Side-chain changes in a minibinder against a TIGR00725 family protein

The target was a protein of the TIGR00725 family, possibly a single domain of it. Its site comprised a largely hydrophobic helical surface, bordered by lysines and loops. The binder was a 65-residue pair of helices joined by a loop. All structures and outcomes were computed, each effect reflecting how a model rated the predicted interface rather than any measurement.

Target sequence: MGLKNKRRIAIFGAGICDDEIYQLAYEVGRLLAPKAIVYTGGLGGVMEAASKGALEAGGLTVGILPGNRAQDANPYVLVPIITSMGEARNMILVKTAEVAIAISGSYGTLSEIALALKAWKPVIGLKTWPNIEGVTYVDTPEEAVAQAFEALKVTKEQI

Starting binder: SIKELKKELKKYNKEADKLLKKISKAFKESGGKFTPELDELLDKAEELADKMEDVIEKLIEAKSQ

Predicted starting complex, target first:
């Protein structure tokens, strides 16, 4: 496994979502998997869908869990990280990510976006909170993945 | 002790939940713009995460016994 050559991309989104959003998140995960390690909060909804898409495409999936039990992870998380930090584990998710893709989401997704932008991490928005300064908005999973990798090129040049 | 460290971490978890909700509310109310209020809340979140990290490191060391 050439893990050192794979980029770290976080998916933000709610633990419960409808089928339309689930499918969008699944496609994002599937398209990311060849070139990226997919990180989530490890639970349901968007997190599950992105993990499923990535895993079924042969990718590595990491879940940064809020509790103390690996069994709380959705079935598509290969590597559960047990933090016991509750919702504060999202700070770990943000710090680890090189780029984040926010998909739809709830009130908790808004704080994840704020944390990521404060940490100077690029954020791609797909069907999420509109009109946030600093977020690059897209309309499709394909665009989300393309923009994520474009953001990685700019970040790499600044180092 | 491990019991005391777990109690401290649980306290910080409750503080973090409230802080993250305040961050979401402030960001929504500003229309997605960074404001001095939001920046202050985000700084507090970073400080709290550092404290939680310290407790977690101590728990790891204690559990190695």
């Amino acid at each position: 496994m050439g893990l050192k050559n794979k980029r770290r991309i976080a998916i933000f989104g709610a633990g419960i979502c409808d089928d339309e959003i689930y499918q969008l998140a699944y496609e994002v995960g599937r398209l990311l998997a060849p070139k990226a390690i997919v990180y989530t909060g490890g639970l349901g909804g968007v997190m599950e869908a992105a993990s499923k898409g990535a895993l079924e495409a042969g990718g590595l999936t990491v879940g940064i869990l809020p509790g103390n039990r690996a069994q709380d992870a959705n079935p598509y998380v290969l590597v559960p990280i047990i933090t016991s930090m509750g919702e504060a584990r999202n700070m770990i998710l943000v710090k680890t990510a090189e780029v984040a893709i926010a998909i739809s989401g709830s009130y908790g997704t808004l704080s994840e976006i704020a944390l990521a932008l404060k940490a100077w991490k690029p954020v791609i928005g797909l069907k999420t909170w509109p009109n946030i300064e600093g977020v690059t908005y897209v309309d499709t999973p394909e665009e989300a993945v393309a923009q994520a990798f474009e953001a990685l090129k700019v970040t790499k040049e600044q180092i | 002790s491990i019991k005391e460290l777990k109690k401290e971490l649980k306290k910080y978890n409750k503080e973090a939940d409230k802080l993250l909700k305040k961050i979401s509310k402030a960001f929504k109310e500003s229309g997605g713009k960074f404001t001095p209020e939001l920046d202050e809340l985000l700084d507090k979140a970073e400080e709290l995460a550092d404290k939680m990290e310290d407790v977690i490191e101590k728990l790891i060391e204690a559990k190695s016994q």

Each step altered the template, meaning the best design so far.

The first step changed asparagine 13 to serine, alanine 16 to glutamate, glycine 32 to serine and phenylalanine 34 to tyrosine, and predicted binding was greatly reduced. In the template, Asn13 hydrogen-bonded to the backbone of target Ser84, Ala16 met target Ala88, Gly32 made a backbone hydrogen bond with target Glu133, and Phe34 lay against target Leu117 and Lys118. The variant could not be placed reliably, and no single change could be blamed.

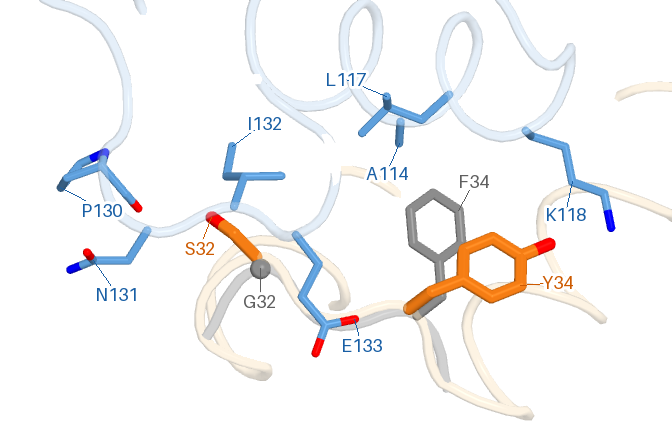
Phenylalanine 34 to tyrosine and glycine 32 to serine, overlaid on the earlier pose, with old side chains gray, new ones orange and target residues, including Leu117, Lys118 and Glu133, blue. Dashes in these pictures mark polar contacts in a single prediction; a bond that most other predictions lack is treated as absent in the text.

Changing phenylalanine 34 to glycine was predicted to be harmful. The binding position again became uncertain. Glycine removed the ring that covered target Leu117 and Lys118, and may also have loosened the binder's loop.

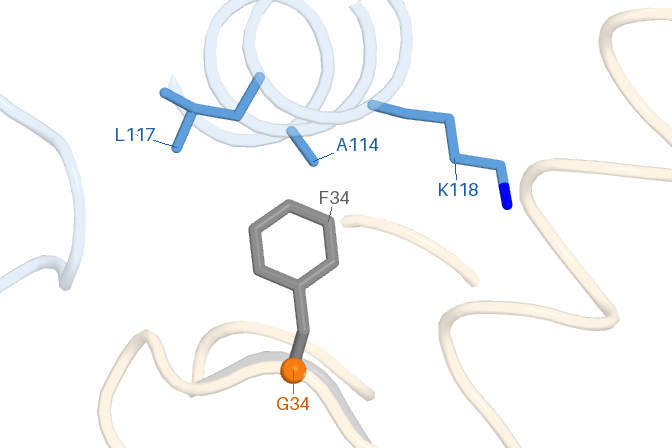
Phenylalanine 34 to glycine, with target Ala114, Leu117 and Lys118.

Aspartate 17 to tyrosine, in the first helix, left predicted binding essentially unchanged. The ring rested against target Glu87, which aspartate had only grazed, but the added contact brought no evident benefit.

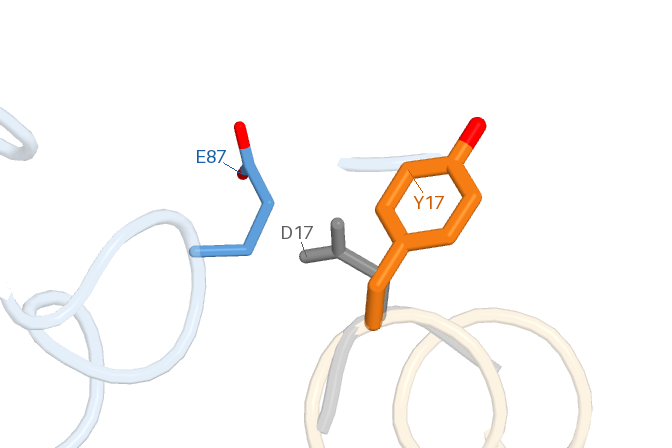
Aspartate 17 to tyrosine, with target Glu87.

Methionine 52 to isoleucine, in the second helix, was predicted to be harmless. Isoleucine lost contact with target Ala88 but kept the hydrophobic contact with Met85, which apparently sufficed. The starting design remained the template.

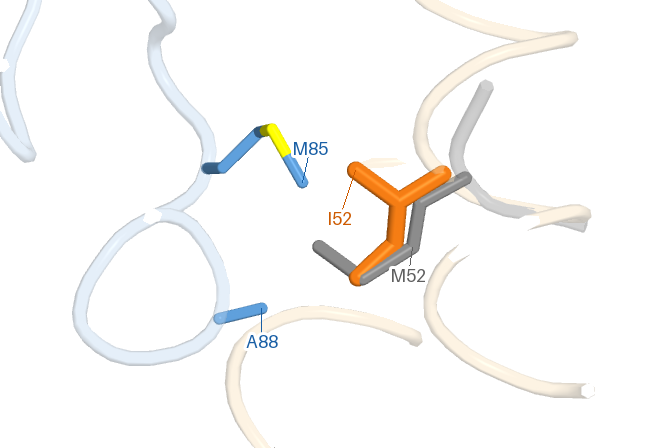
Methionine 52 to isoleucine, with target Met85 and Ala88.

With phenylalanine 27 changed to leucine, predicted affinity increased, and the variant became the template. The ring had touched target Leu110, Ala114 and Ile132, whereas leucine met Leu110 and Ser111. The binder shifted, bringing its Leu9 against target Met85 and Ile92 and its Leu20 from target Glu87 to Ala88. The smaller side chain may have let the helix settle more favorably.

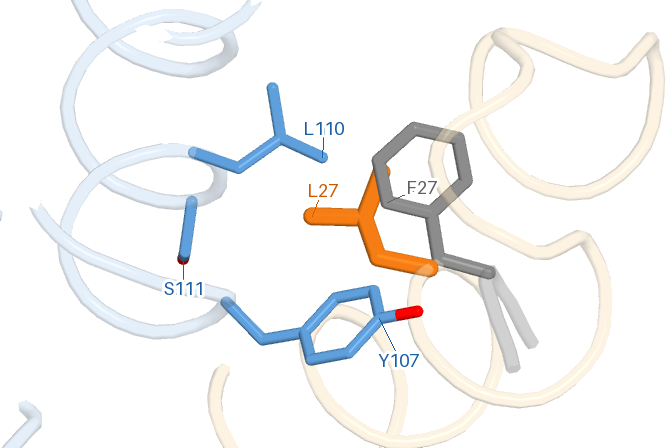
Phenylalanine 27 to leucine, with the old binder overlaid on the new pose, beside target Tyr107, Leu110 and Ser111.

Leucine 20 to phenylalanine made the binder far less likely to bind, by the model. The ring kept leucine's contacts with target Ala88 and Met91 and added Glu87, but binder Leu9 lost target Ile92 and binder Met52 lost target Met91. The extra bulk probably disturbed the surrounding fit.

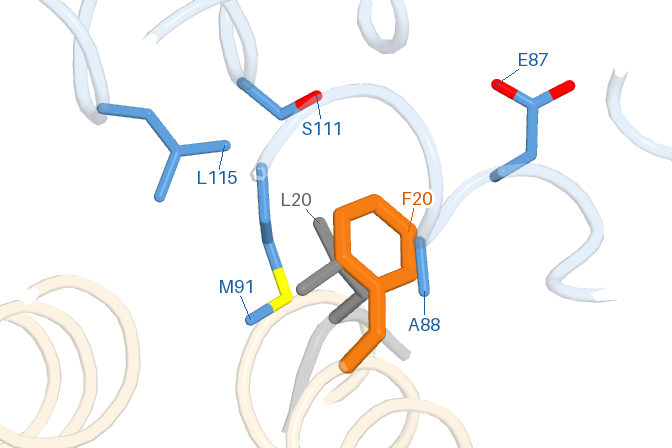
Leucine 20 to phenylalanine, with target Glu87, Ala88 and Met91.

The next step changed aspartate 39 to asparagine, leucine 41 to valine, glutamate 57 to isoleucine and serine 64 to alanine, and predicted affinity decreased. Neutral Asn39 could not retain the salt bridge to target Lys118, while the other positions had little or no target contact before or after. The binder also shifted, losing the contacts its Leu9 had gained. The missing charge was a plausible cause, but was not tested alone.

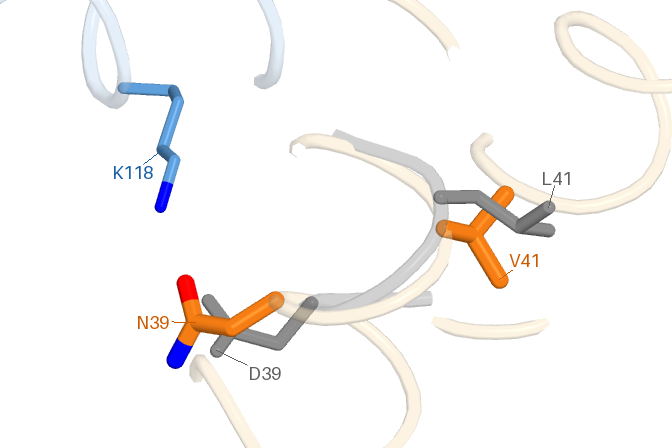
Aspartate 39 to asparagine and leucine 41 to valine, with target Lys118.

Together, leucine 9 to asparagine, asparagine 13 to serine, aspartate 17 to glutamate and serine 24 to alanine improved predicted binding, and all were carried forward. As the binder shifted, Asn9 gave up leucine's contacts and position 13 stayed marginal. Glu17 hydrogen-bonded to the backbone of target Glu87. Ala24 nestled against target Tyr107, Leu110 and Ser111, where serine had held no stable contact in the preceding template. A small nonpolar group plausibly suited that patch, although its contribution was not isolated.

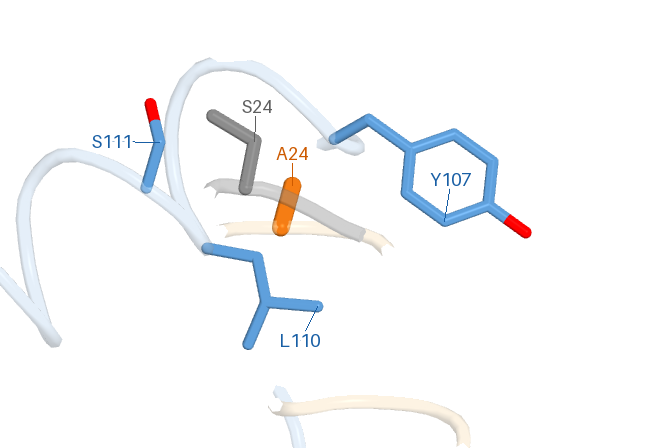
Serine 24 to alanine, with the old binder overlaid on the new pose, beside target Tyr107, Leu110 and Ser111.

Glutamate 17 to alanine had no appreciable effect on predicted affinity. The hydrogen bond to target Glu87 disappeared and only a faint contact remained, suggesting that this bond had not driven the preceding gain. The template kept Glu17.

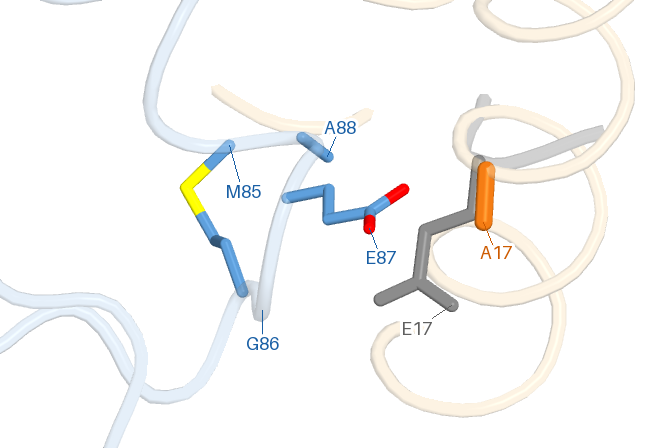
Glutamate 17 to alanine, with target Met85 through Ala88.

Leucine 42 to tyrosine was predicted to be very harmful. Leucine had fitted among target Ala114, Leu115 and Lys118. Tyrosine exchanged Ala114 for Met91, while binder Ala16 and Leu20 both lost Met91. The larger, hydroxyl-bearing ring seemed to crowd the first helix away from that residue.

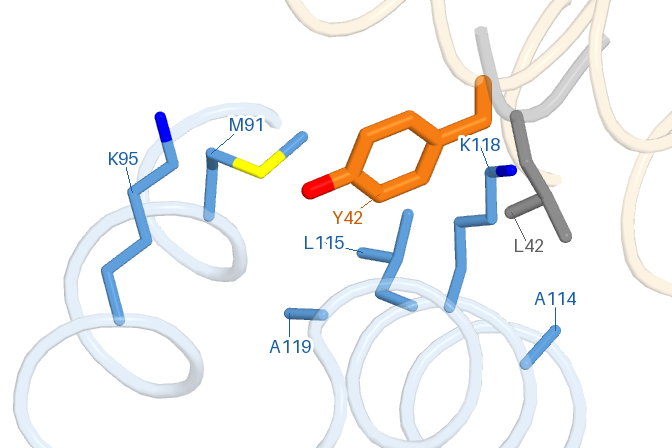
Leucine 42 to tyrosine, with target Met91, Ala114, Leu115 and Lys118.

Methionine 52 to leucine made the design more likely to bind, by the model, and was retained. Both side chains touched target Met85, but new contacts appeared elsewhere: binder Asn9 hydrogen-bonded to the backbone of target Thr83, Ala49 met target Met91, and Glu53 met target Lys95. Since isoleucine had been neutral on an earlier template, leucine's shape or stronger helix preference may have mattered.

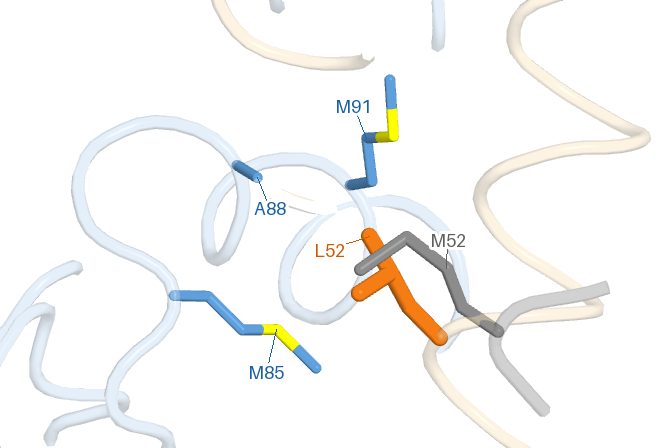
Methionine 52 to leucine, with target Met85, Ala88 and Met91.

Predicted affinity rose when isoleucine 56 was changed to leucine, giving a new template. Both residues lay against target Thr83 and Met85, so the contacts did not explain the gain. Leucine's better fit to helical geometry was one possibility.

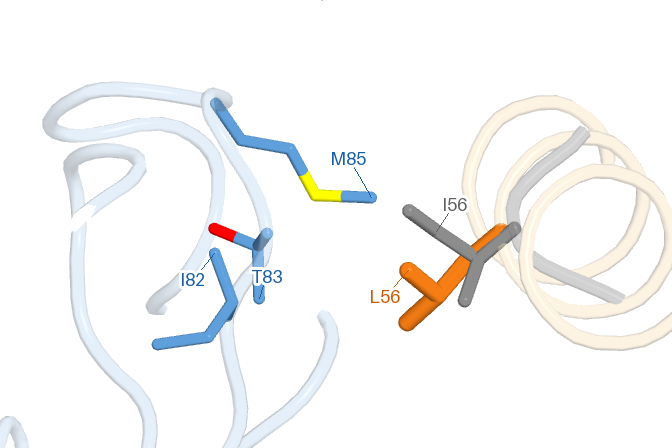
Isoleucine 56 to leucine, with target Ile82, Thr83 and Met85.

Combining isoleucine 23 to phenylalanine, lysine 28 to leucine, glycine 32 to tyrosine and alanine 45 to phenylalanine sharply reduced predicted binding. Position 23 moved from target Ser111 to Ala114, and Leu28 lost lysine's hydrogen bond to target Tyr107. Tyr32 spread along the target loop from Trp129 to Ile132 but lacked the backbone bond to Glu133. Phe45 pressed against target Ala88, Met91 and Leu115, a surface alanine had scarcely reached. Crowding and lost hydrogen bonds could both have contributed.

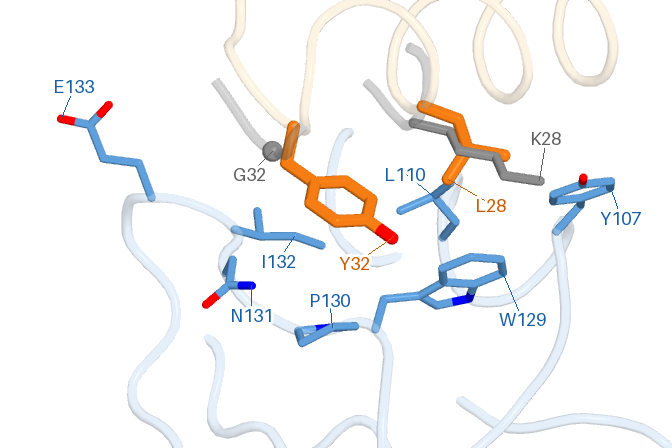
Glycine 32 to tyrosine and lysine 28 to leucine, with target Tyr107 and Trp129 through Glu133.

Glutamate 17 to threonine left the design about as likely to bind, by the model, and was not adopted. Threonine lost the hydrogen bond to target Glu87 and only brushed Met85, Glu87 and Ala88, again suggesting that the bond was dispensable.

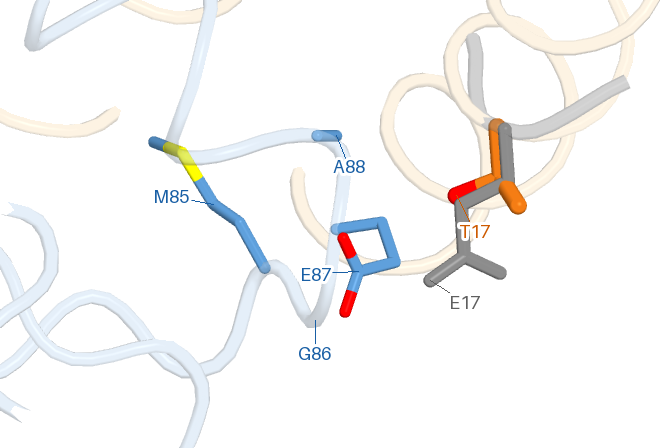
Glutamate 17 to threonine, with target Met85 through Ala88.

With glutamate 17 changed to tyrosine, predicted binding stayed much the same, as did the template. The ring leaned on target Glu87 without the hydrogen bond. The position thus appeared indifferent to both size and charge.

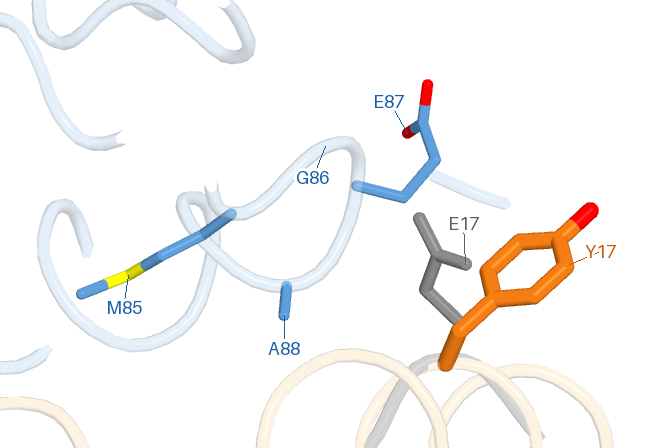
Glutamate 17 to tyrosine, with target Met85 through Ala88.

Leucine 52 to glutamate caused a large decrease in predicted affinity. Glutamate still touched target Met85, but binder Asn9 and Glu17 lost their hydrogen bonds to target Thr83 and Glu87, and Ala16 lost target Met91. A charge was probably costly on a surface that had accommodated three hydrophobic side chains.

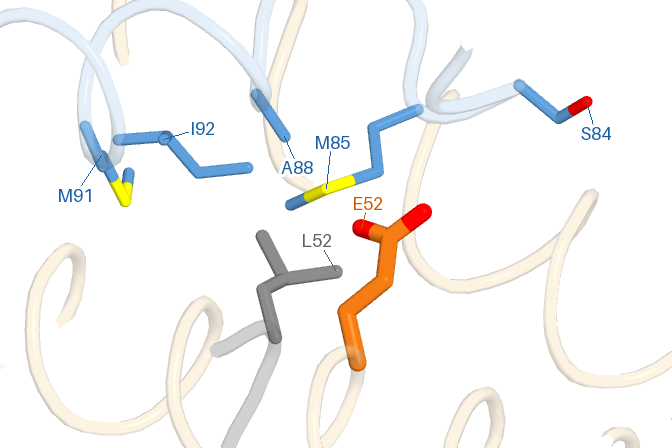
Leucine 52 to glutamate, with target Met85, Ala88, Met91 and Ile92.

The best design overall carried Asn9, Ser13, Glu17, Ala24, Leu27, Leu52 and Leu56. It had a confidently modelled interface and was predicted to bind far better than the starting design.

Final binder: SIKELKKENKKYSKEAEKLLKKIAKALKESGGKFTPELDELLDKAEELADKLEDVLEKLIEAKSQ

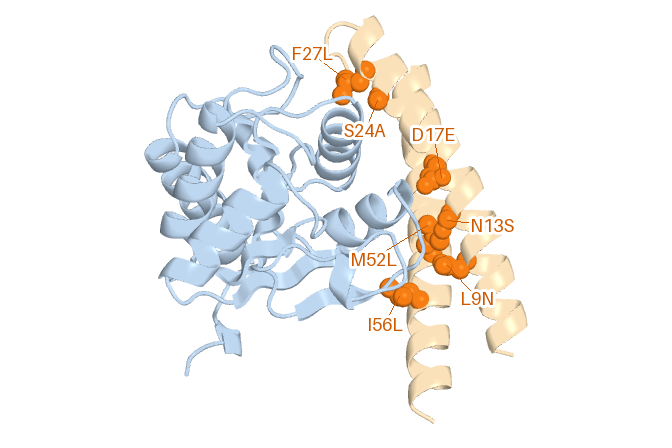
The final complex, with the target pale blue, the binder pale orange and side chains that differ from the start as orange spheres.

The predictions favored moderately sized hydrophobic side chains across this site. Binder leucines 20 and 42 covered the surface around target Met91 and Leu115, Leu27 met target Leu110, Ala114 and Ile132 in the final model, and leucines 52 and 56 covered target Met85. The binder's loop needed substance at position 34, where phenylalanine lay against target Leu117.

Around this core, the favored design paired Asp39 and Asp43 with target Lys118, and Asp50 and Glu53 with target Lys95. It also kept hydrogen bonds from Lys28 and Gly32 to target Tyr107 and Glu133, although none of these polar contacts was tested alone. Position 17 tolerated every residue tried. The predictions argued against aromatic rings in place of leucines 20 and 42, glycine at 34 and a negative charge at 52.